# Designing a minibinder against a nitroreductase domain-containing protein

The target, a nitroreductase domain-containing protein: MDLKELVINSRSYRRFDESYLVGGEILHHLVQLAQYSPTGNNIQPLKFWLSNTPEMNQKIFQHLGWAGSLKDWDGPEEGERPAAYIIILGDTDIQLNFAVDHGIAAQSMKLGATEKGLGSCMIASVQREALHQSLGIPKRYRILLVLALGKPVETVVTEPIGADGSAKYYRDSEAVHHVPKRSLNELIVHDV

The starting binder, a helical minibinder of 64 residues: MTEKERAEEAFRAVAAENQAALKEAKENKDEEAYRLYKRLYGVLVELRDIIGVDDVVDIFKEFV

Predicted complex (target, then binder):
């Protein structure tokens, strides 16, 4: 699978086969991809909390918000929840400003998950204080982003933005998740 | 005023000085300003333990 195919296939998947186990070796591999991703001034202020057990997964899941554009959906039902999580932490003993570092790391790990036949979703809507306390995360770490992982059980497709001009994602009557994409020409403000 | 509120006021004052020292250190390659930046960062970390990590990260955005 070439890089373009990886990027195209690396959709935000929000429904998974929860019984499909995600091993620790895969999670370590994903963190290694983040390890070799750039950070501002090479400061490397990110730390990672891994989860692939039902008990810890449940503690994480209950503090996450899901898909704000899907008003009638509060997240995956039991059995379709992620089988693993990577919590991306900012180490405030090192730095208080994380800029875009966690976005870069998350994308590297997301592409790596897709390459391994998994799906993932980056979740920024997190009840940080409650999750922090629930897991006993040391006080030095700020929860920056949660990467949910598993074997996807939904179809997600991209499509051109329609006549209404809306970029809002939606699900159709067959439960296919649609992601409208702006045209390449629109994205290029100044061409060569 | 609560201990947290007093710590937040102190945090803002120290954060302003910390970022000013960093700017001076970078612009003039000033080793003394860099040492001040590092010392003040240690004070921010101590105040973090009183205030809470989420609040200090959010407050610090005001100064970057």
């Amino acid at each position: 699978m070439d890089l373009k195919e990886l990027v195209i296939n690396s959709r935000s998947y929000r429904r998974f086969d929860e019984s499909y186990l995600v091993g620790g070796e895969i999670l370590h591999h994903l963190v290694q991809l983040a390890q070799y991703s750039p950070t501002g001034n090479n400061i490397q202020p990110l730390k990672f909390w891994l989860s692939n057990t039902p008990e810890m997964n449940q503690k994480i899941f209950q503090h996450l918000g899901w898909a704000g554009s899907l008003k009638d959906w509060d997240g995956p039902e039991e059995g379709e929840r992620p089988a693993a999580y990577i919590i991306i932490l900012g180490d405030t003993d090192i730095q208080l400003n994380f800029a875009v570092d966690h976005g870069i790391a998350a994308q590297s790990m997301k592409l790596g998950a897709t390459e391994k036949g998994l799906g993932s979703c980056m979740i920024a809507s997190v009840q940080r204080e409650a999750l922090h306390q629930s897991l006993g995360i040391p006080k030095r770490y700020r929860i920056l982003l949660v990467l949910a992982l598993g074997k996807p059980v939904e179809t997600v497709v991209t499509e051109p933005i329609g006549a209404d001009g809306s970029a809002k994602y939606y699900r159709d009557s067959e439960a296919v998740h649609h992601v409208p994409k702006r045209s390449l020409n629109e994205l290029i403000v100044h061409d060569v | 005023m609560t201990e947290k509120e007093r710590a937040e006021e102190a945090f803002r004052a120290v954060a302003a000085e910390n970022q000013a020292a960093l700017k001076e250190a970078k612009e003039n390659k000033d080793e003394e300003a860099y040492r001040l930046y590092k010392r003040l960062y240690g004070v921010l970390v101590e105040l973090r333990d009183i205030i809470g990590v989420d609040d200090v990260v959010d407050i610090f955005k005001e100064f970057v």

The site combines a target loop, running from Thr92 to Ala99, with a stretch from Lys139 to Arg142 that ends in a strand. Arg128 lies on a nearby helix. The loop offers backbone hydrogen-bonding groups and the hydrophobic Leu96 and Phe98, while the arginines supply positive charge. The binder meets this surface mainly with its second and third helices.

Every structure and binding outcome here is computed, and none is measured. Each round mutates the parent, meaning the best design so far, and is judged against it.

## The binder's contacts around the target strand

Is the variant with Asp54 to Asn and Val57 to Phe a stronger binder? No, it is predicted to be far weaker. Both positions lie on the binder's third helix. In the parent, Asp54 forms a salt bridge and a backbone hydrogen bond with target Arg142 and rests against Arg128, while Val57 touches target Phe98 and Arg142. The variant has no reliable modelled pose. Asn removes a charge and Phe adds bulk, so either could be responsible.

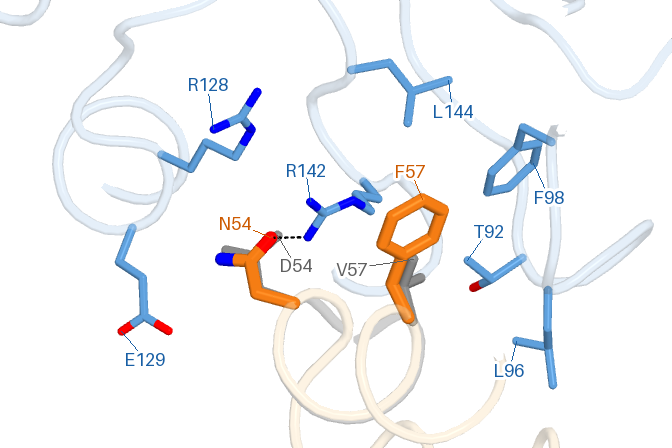
Binder Asp54 to Asn and Val57 to Phe, with old side chains gray, new ones orange, and target residues including Phe98, Arg128 and Arg142 blue. The close-ups each come from a single predicted structure, whose polar contacts are dashed; the description keeps to bonds found in a majority of the models.

What is the net effect on binding of Val53 to Ile? A net loss is predicted. This third-helix valine nestles against target Thr92, Tyr141 and Arg142. Ile keeps the branched, hydrophobic character and adds just one carbon, which suggests there is little spare room, although the variant cannot be placed well enough to show a clash.

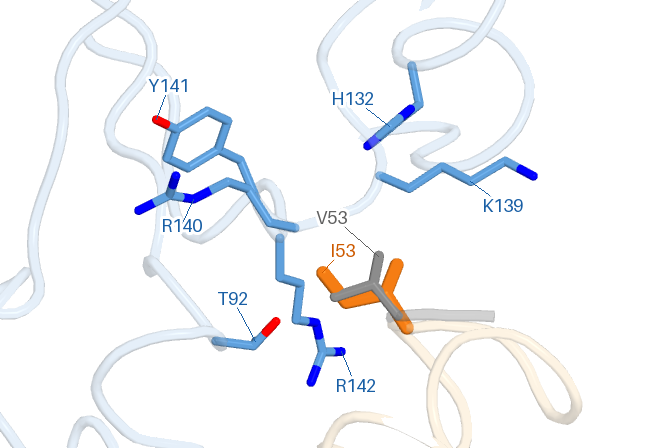
Binder Val53 to Ile, beside target Thr92, Tyr141 and Arg142.

How does Val53 to Ala affect complex formation? It is predicted to be strongly disfavoured. Ala lacks the methyl branches with which Val reaches the target's loop and strand, and no dependable complex emerges. Since both a larger and a smaller side chain do worse, the position appears to select for a close fit.

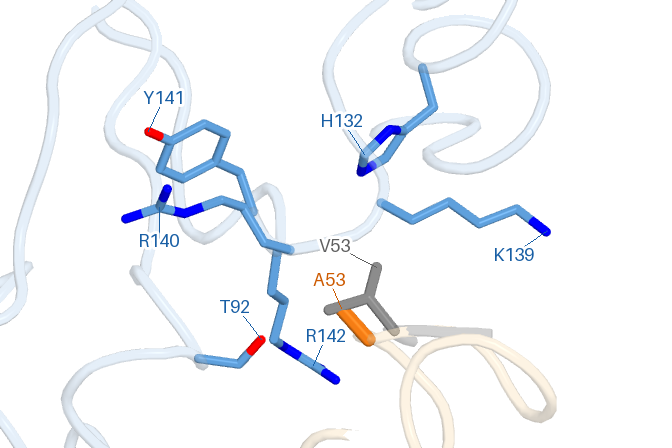
Binder Val53 to Ala, with target Thr92, Tyr141 and Arg142.

Does Arg48 to Lys, together with Asp54 to Glu, make a stronger binder? No, the computed binding is much weaker. Arg48, on the binder's second helix, hydrogen-bonds to target Thr92, forms a salt bridge with Asp93 and lies against Arg140. Both mutations preserve charge, yet the variant finds no convincing placement. Reach and shape probably matter at one or both positions: Lys lacks the broad guanidinium group of Arg, and Glu is longer than Asp.

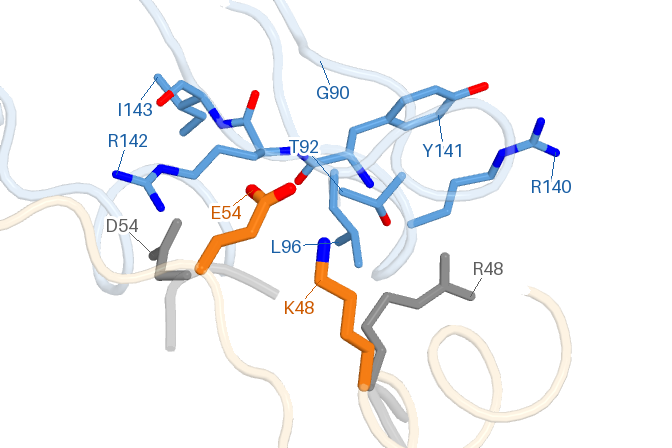
Binder Arg48 to Lys and Asp54 to Glu, overlaid on the parent's pose near target Thr92, Arg140 and Arg142.

What does Arg48 to Tyr do to binding overall? It brings a large predicted loss. Tyr can make hydrogen bonds, but its neutral, rigid ring cannot replace the salt bridge to target Asp93. The variant's contacts are uncertain, so that reason is an inference, but this single mutation does show that the prediction is sensitive to position 48.

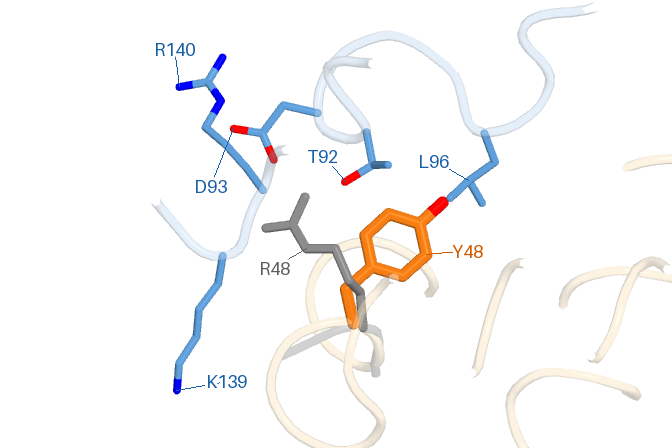
Binder Arg48 to Tyr, overlaid on the parent's pose near target Thr92, Asp93 and Arg140.

## Along the target loop and its borders

What happens to complex formation with Phe60 to Asp? It is expected to be heavily disfavoured. In the parent, this third-helix ring lies against target Leu96 and Asn97, whereas the variant has no trustworthy bound arrangement. A short, charged side chain is a poor cover for leucine and is costly to remove from water, which may explain the loss.

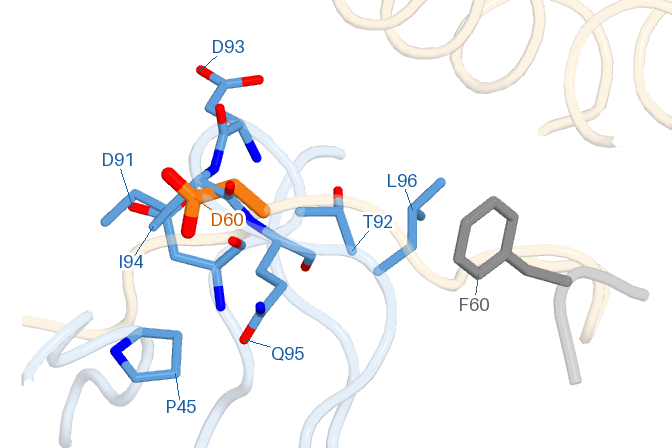
Binder Phe60 to Asp, superimposed on the parent's pose with target Ile94, Gln95 and Leu96.

Is binding stronger with Val45 to Asp and Val57 to Arg? No, it is modelled as far weaker. Val45, on the second helix, only grazes target Thr92 and Asp93, and Val57 sits against target Phe98 and Arg142. The new contacts cannot be assigned, but in the parent's arrangement each mutation would bring like charges together: binder Asp45 near target Asp93, and binder Arg57 near target Arg142. Either repulsion could contribute.

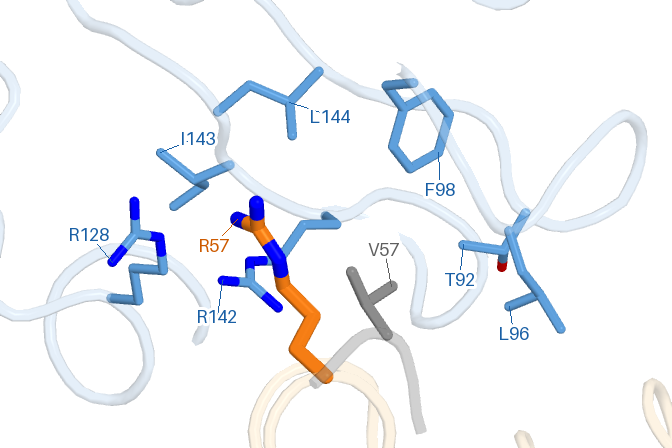
Binder Val57 to Arg, superimposed on the parent's pose near target Leu96, Phe98 and Arg142.

What is the net effect of Asp54 to Val with Phe60 to Met? A large loss of binding is predicted. Val gives up the charge that pairs with target Arg142, and Met replaces the flat ring against target Leu96 and Asn97 with a flexible chain. No clear pose results, and the two effects cannot be separated. The starting design remains the parent.

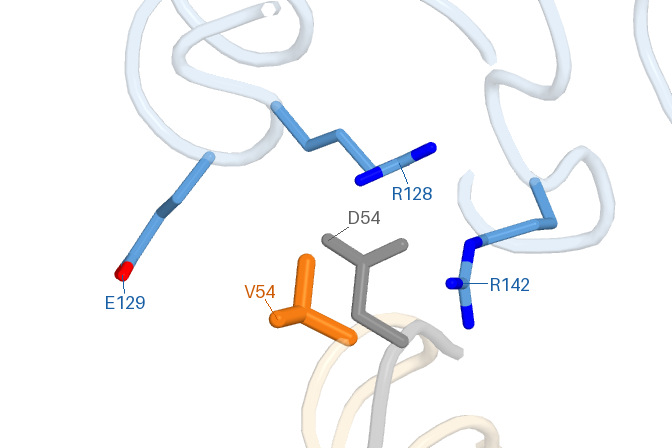
Binder Asp54 to Val, set on the parent's pose beside target Arg128, Glu129 and Arg142.

How does Tyr41 to His affect complex formation? It is predicted to be favoured, and this variant becomes the parent. From the second helix, Tyr41 hydrogen-bonds to the backbone of target Thr92, Gln95 and Leu96, and leans on Ile94, Gln95 and Leu96. His41 instead bonds to the backbone of target Thr92 and Asp93, and touches Asp93, Gln95 and Leu96. The smaller ring, whose nitrogens can donate or accept hydrogen bonds, may fit this part of the loop more comfortably.

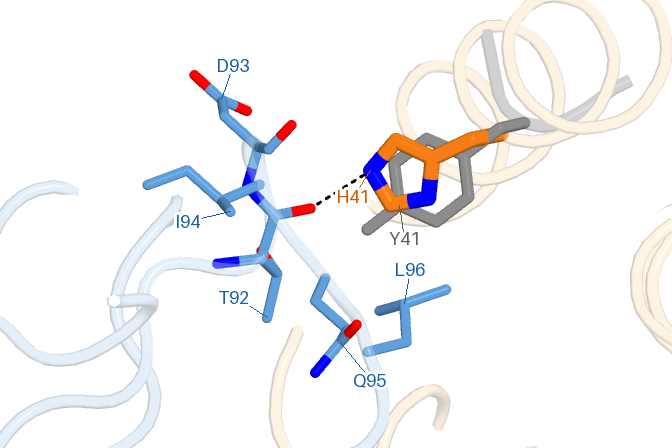
Binder Tyr41 to His, with the target residues from Thr92 to Leu96.

Is the variant with Asp54 to Ile and Val64 to Thr a stronger binder? No, it is expected to be much weaker. Ile cannot form the salt bridge to target Arg142, and Thr adds a hydroxyl at the binder's tail, where Val64 touches target Asn97. The variant's position on the target is unresolved. Losing Asp54 seems the likelier cause, though Thr64 is not tested alone.

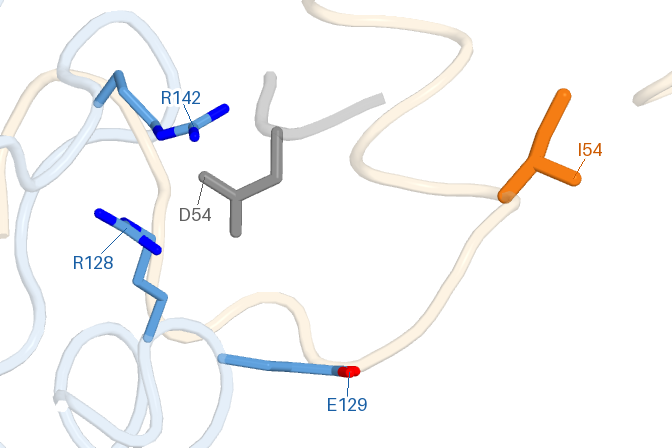
Binder Asp54 to Ile, set on the parent's pose near target Arg128, Glu129 and Arg142.

Taken together, what do Phe60 to Tyr and Lys61 to Tyr do to binding? They give a predicted net gain, and both join His41 in the parent. Tyr60 keeps the contacts that Phe makes with target Leu96 and Asn97. Next to it on the third helix, Lys61 holds a positive charge near target Arg142, whereas Tyr61 lies against target Asn97 and hydrogen-bonds to the backbone of Phe98. Exchanging a repulsion for these contacts plausibly helps, but the gain belongs to the pair.

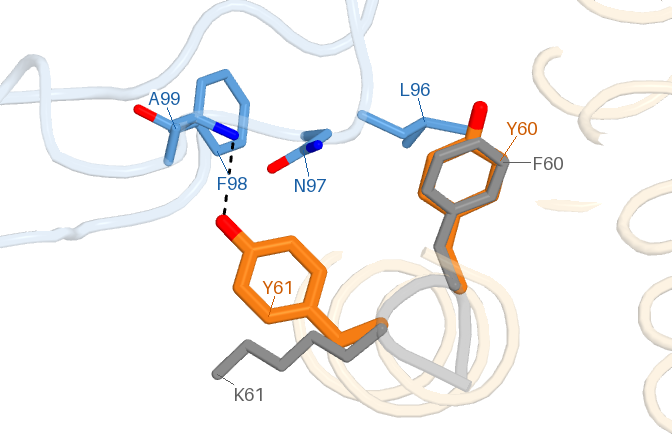
Binder Phe60 to Tyr and Lys61 to Tyr, with target Leu96, Asn97, Phe98 and Ala99.

How does complex formation respond to Arg48 to Gln and Tyr61 to Glu? It is predicted to be strongly disfavoured. Neutral Gln cannot keep the salt bridge to target Asp93, and Glu removes the tyrosine that reaches target Asn97 and the Phe98 backbone. An acid at position 61 might attract target Arg142, but any such benefit fails to rescue this pair, which yields no credible pose.

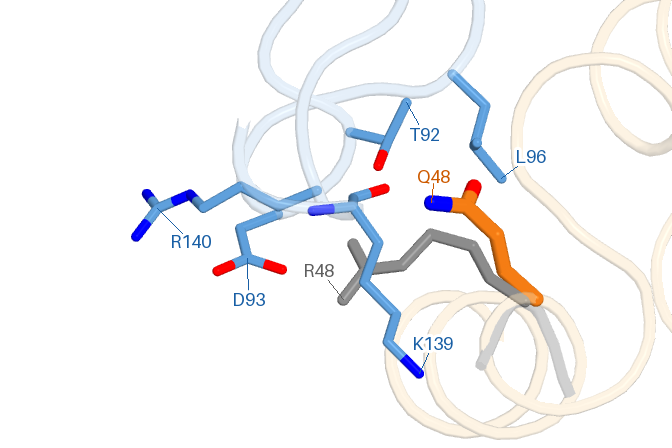
Binder Arg48 to Gln, overlaid on the parent's pose beside target Thr92, Asp93 and Arg140.

Do Val56 to Ala and Val64 to Ile make a stronger binder? Yes, it is predicted to be stronger, and both mutations are carried forward. Val56, on the third helix, only brushes target Leu96, and Ala56 makes no lasting target contact. Ile64 touches target Asn97 just as Val does. These contacts do not explain the gain. Ala generally suits a helix better than Val, and Ile offers more packing surface, so either may contribute.

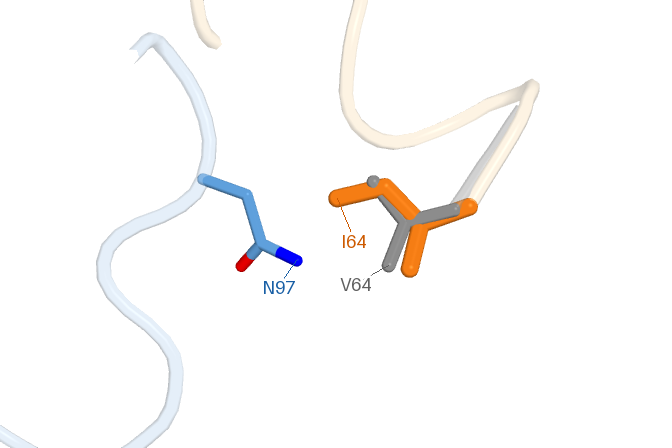
Binder Val64 to Ile, beside target Asn97.

## The acidic residues facing target Arg142

What is the net effect of Asp54 to Phe with Tyr61 to Trp? The computed binding falls sharply. Phe puts a bulky, uncharged ring where Asp pairs with target Arg142. Trp stays aromatic, but it is larger than Tyr and lacks the hydroxyl that probably bonds to the target's Phe98 backbone. With no well-defined complex, the loss cannot be traced to either one.

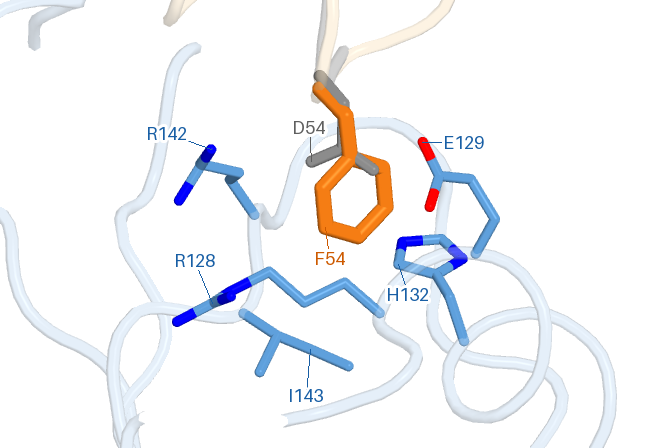
Binder Asp54 to Phe, with target Arg128, Glu129, His132 and Arg142.

What do Leu44 to Val and Asp54 to Thr mean for complex formation? It is predicted to be greatly disfavoured. On the second helix, Val44 still touches target Leu96, as Leu does. Thr54 keeps the backbone hydrogen bond to target Arg142 and gains a hydrogen bond to Glu129, but loses the salt bridge and the packing against Arg128 and Arg142. Elsewhere, binder His41 loses touch with target Leu96, and binder Tyr60 with target Asn97. This suggests a disturbance that spreads across the interface and outweighs the new bond.

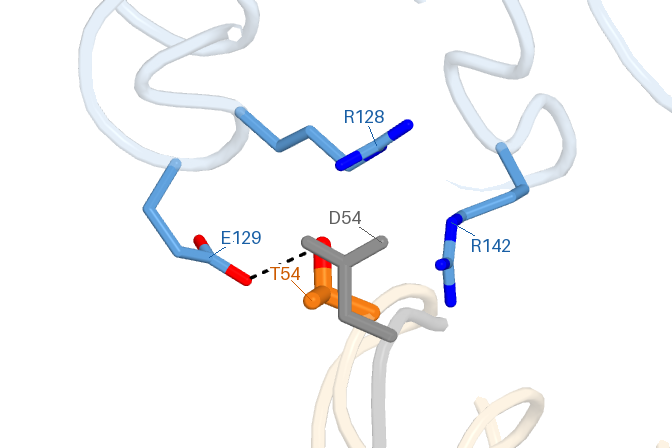
Binder Asp54 to Thr, with target Arg128, Glu129 and Arg142.

Is the variant with Lys26 to Gly and Asp58 to Arg a stronger binder? No, it is modelled as far weaker. Lys26, on the first helix, makes only glancing contact with target Asn41, and Gly makes no consistent contact. On the third helix, Asp58 forms a salt bridge with target Arg142, which Arg58 scarcely touches. Binder Asp54 also loses its backbone hydrogen bond to that arginine. Charge reversal is a plausible cause, although Gly may also loosen the first helix.

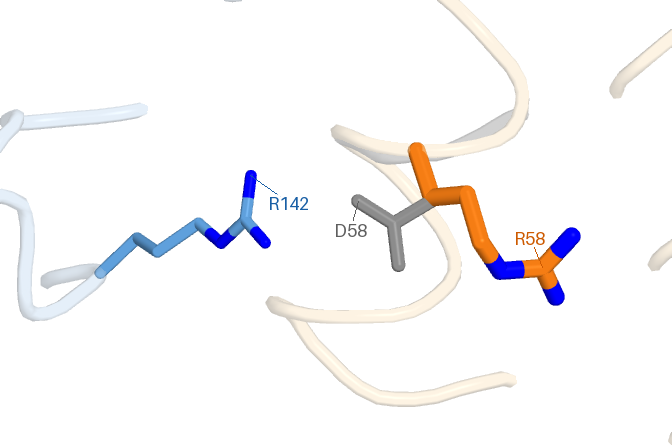
Binder Asp58 to Arg, beside target Arg142.

## The whole interface

The best design overall: MTEKERAEEAFRAVAAENQAALKEAKENKDEEAYRLYKRLHGVLVELRDIIGVDDAVDIYYEFI

It carries Tyr41 to His, Val56 to Ala, Phe60 to Tyr, Lys61 to Tyr and Val64 to Ile, and its predicted binding is far better than that of the starting design. The interface is modelled with confidence, and also has the binder's unchanged Asp49 resting against target Lys139.

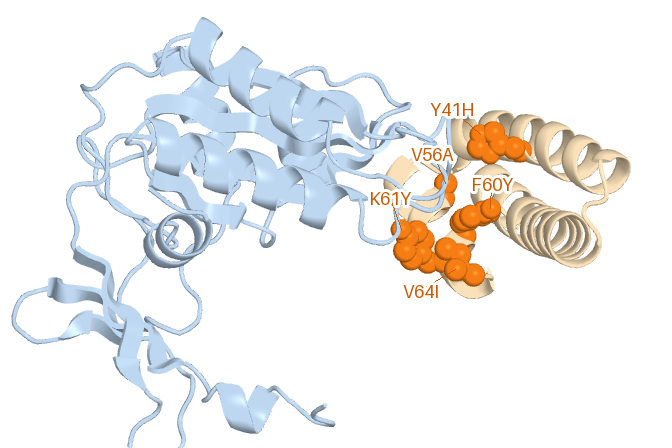
The whole final complex, with the target pale blue, the binder pale orange and the side chains that differ from the start as orange spheres.

Around the target strand, the predictions favour matched charges and a close fit. Binder Asp54 and Asp58 pair with target Arg142, binder Arg48 reaches target Thr92 and Asp93, and compact valines at binder positions 53 and 57 pack between loop and strand. Single mutations support Arg48 and Val53. The case for Asp54, Val57 and Asp58 rests on paired mutations, although every variant lacking Asp54 fares far worse.

Along the target loop, the predictions favour His at binder position 41 for backbone hydrogen bonding, with Leu44 and an aromatic ring at 60 covering target Leu96. Tyr61 and Ile64 lie against target Asn97, and Ala suffices at 56, though each of these arrives as part of a pair.

The predictions argue against resizing binder Val53, replacing Arg48 or putting an acid at position 60. They also counsel against giving up the aspartates that face target Arg142, placing like charges near that arginine or target Asp93, and assuming that a side chain of the same charge will do the same job.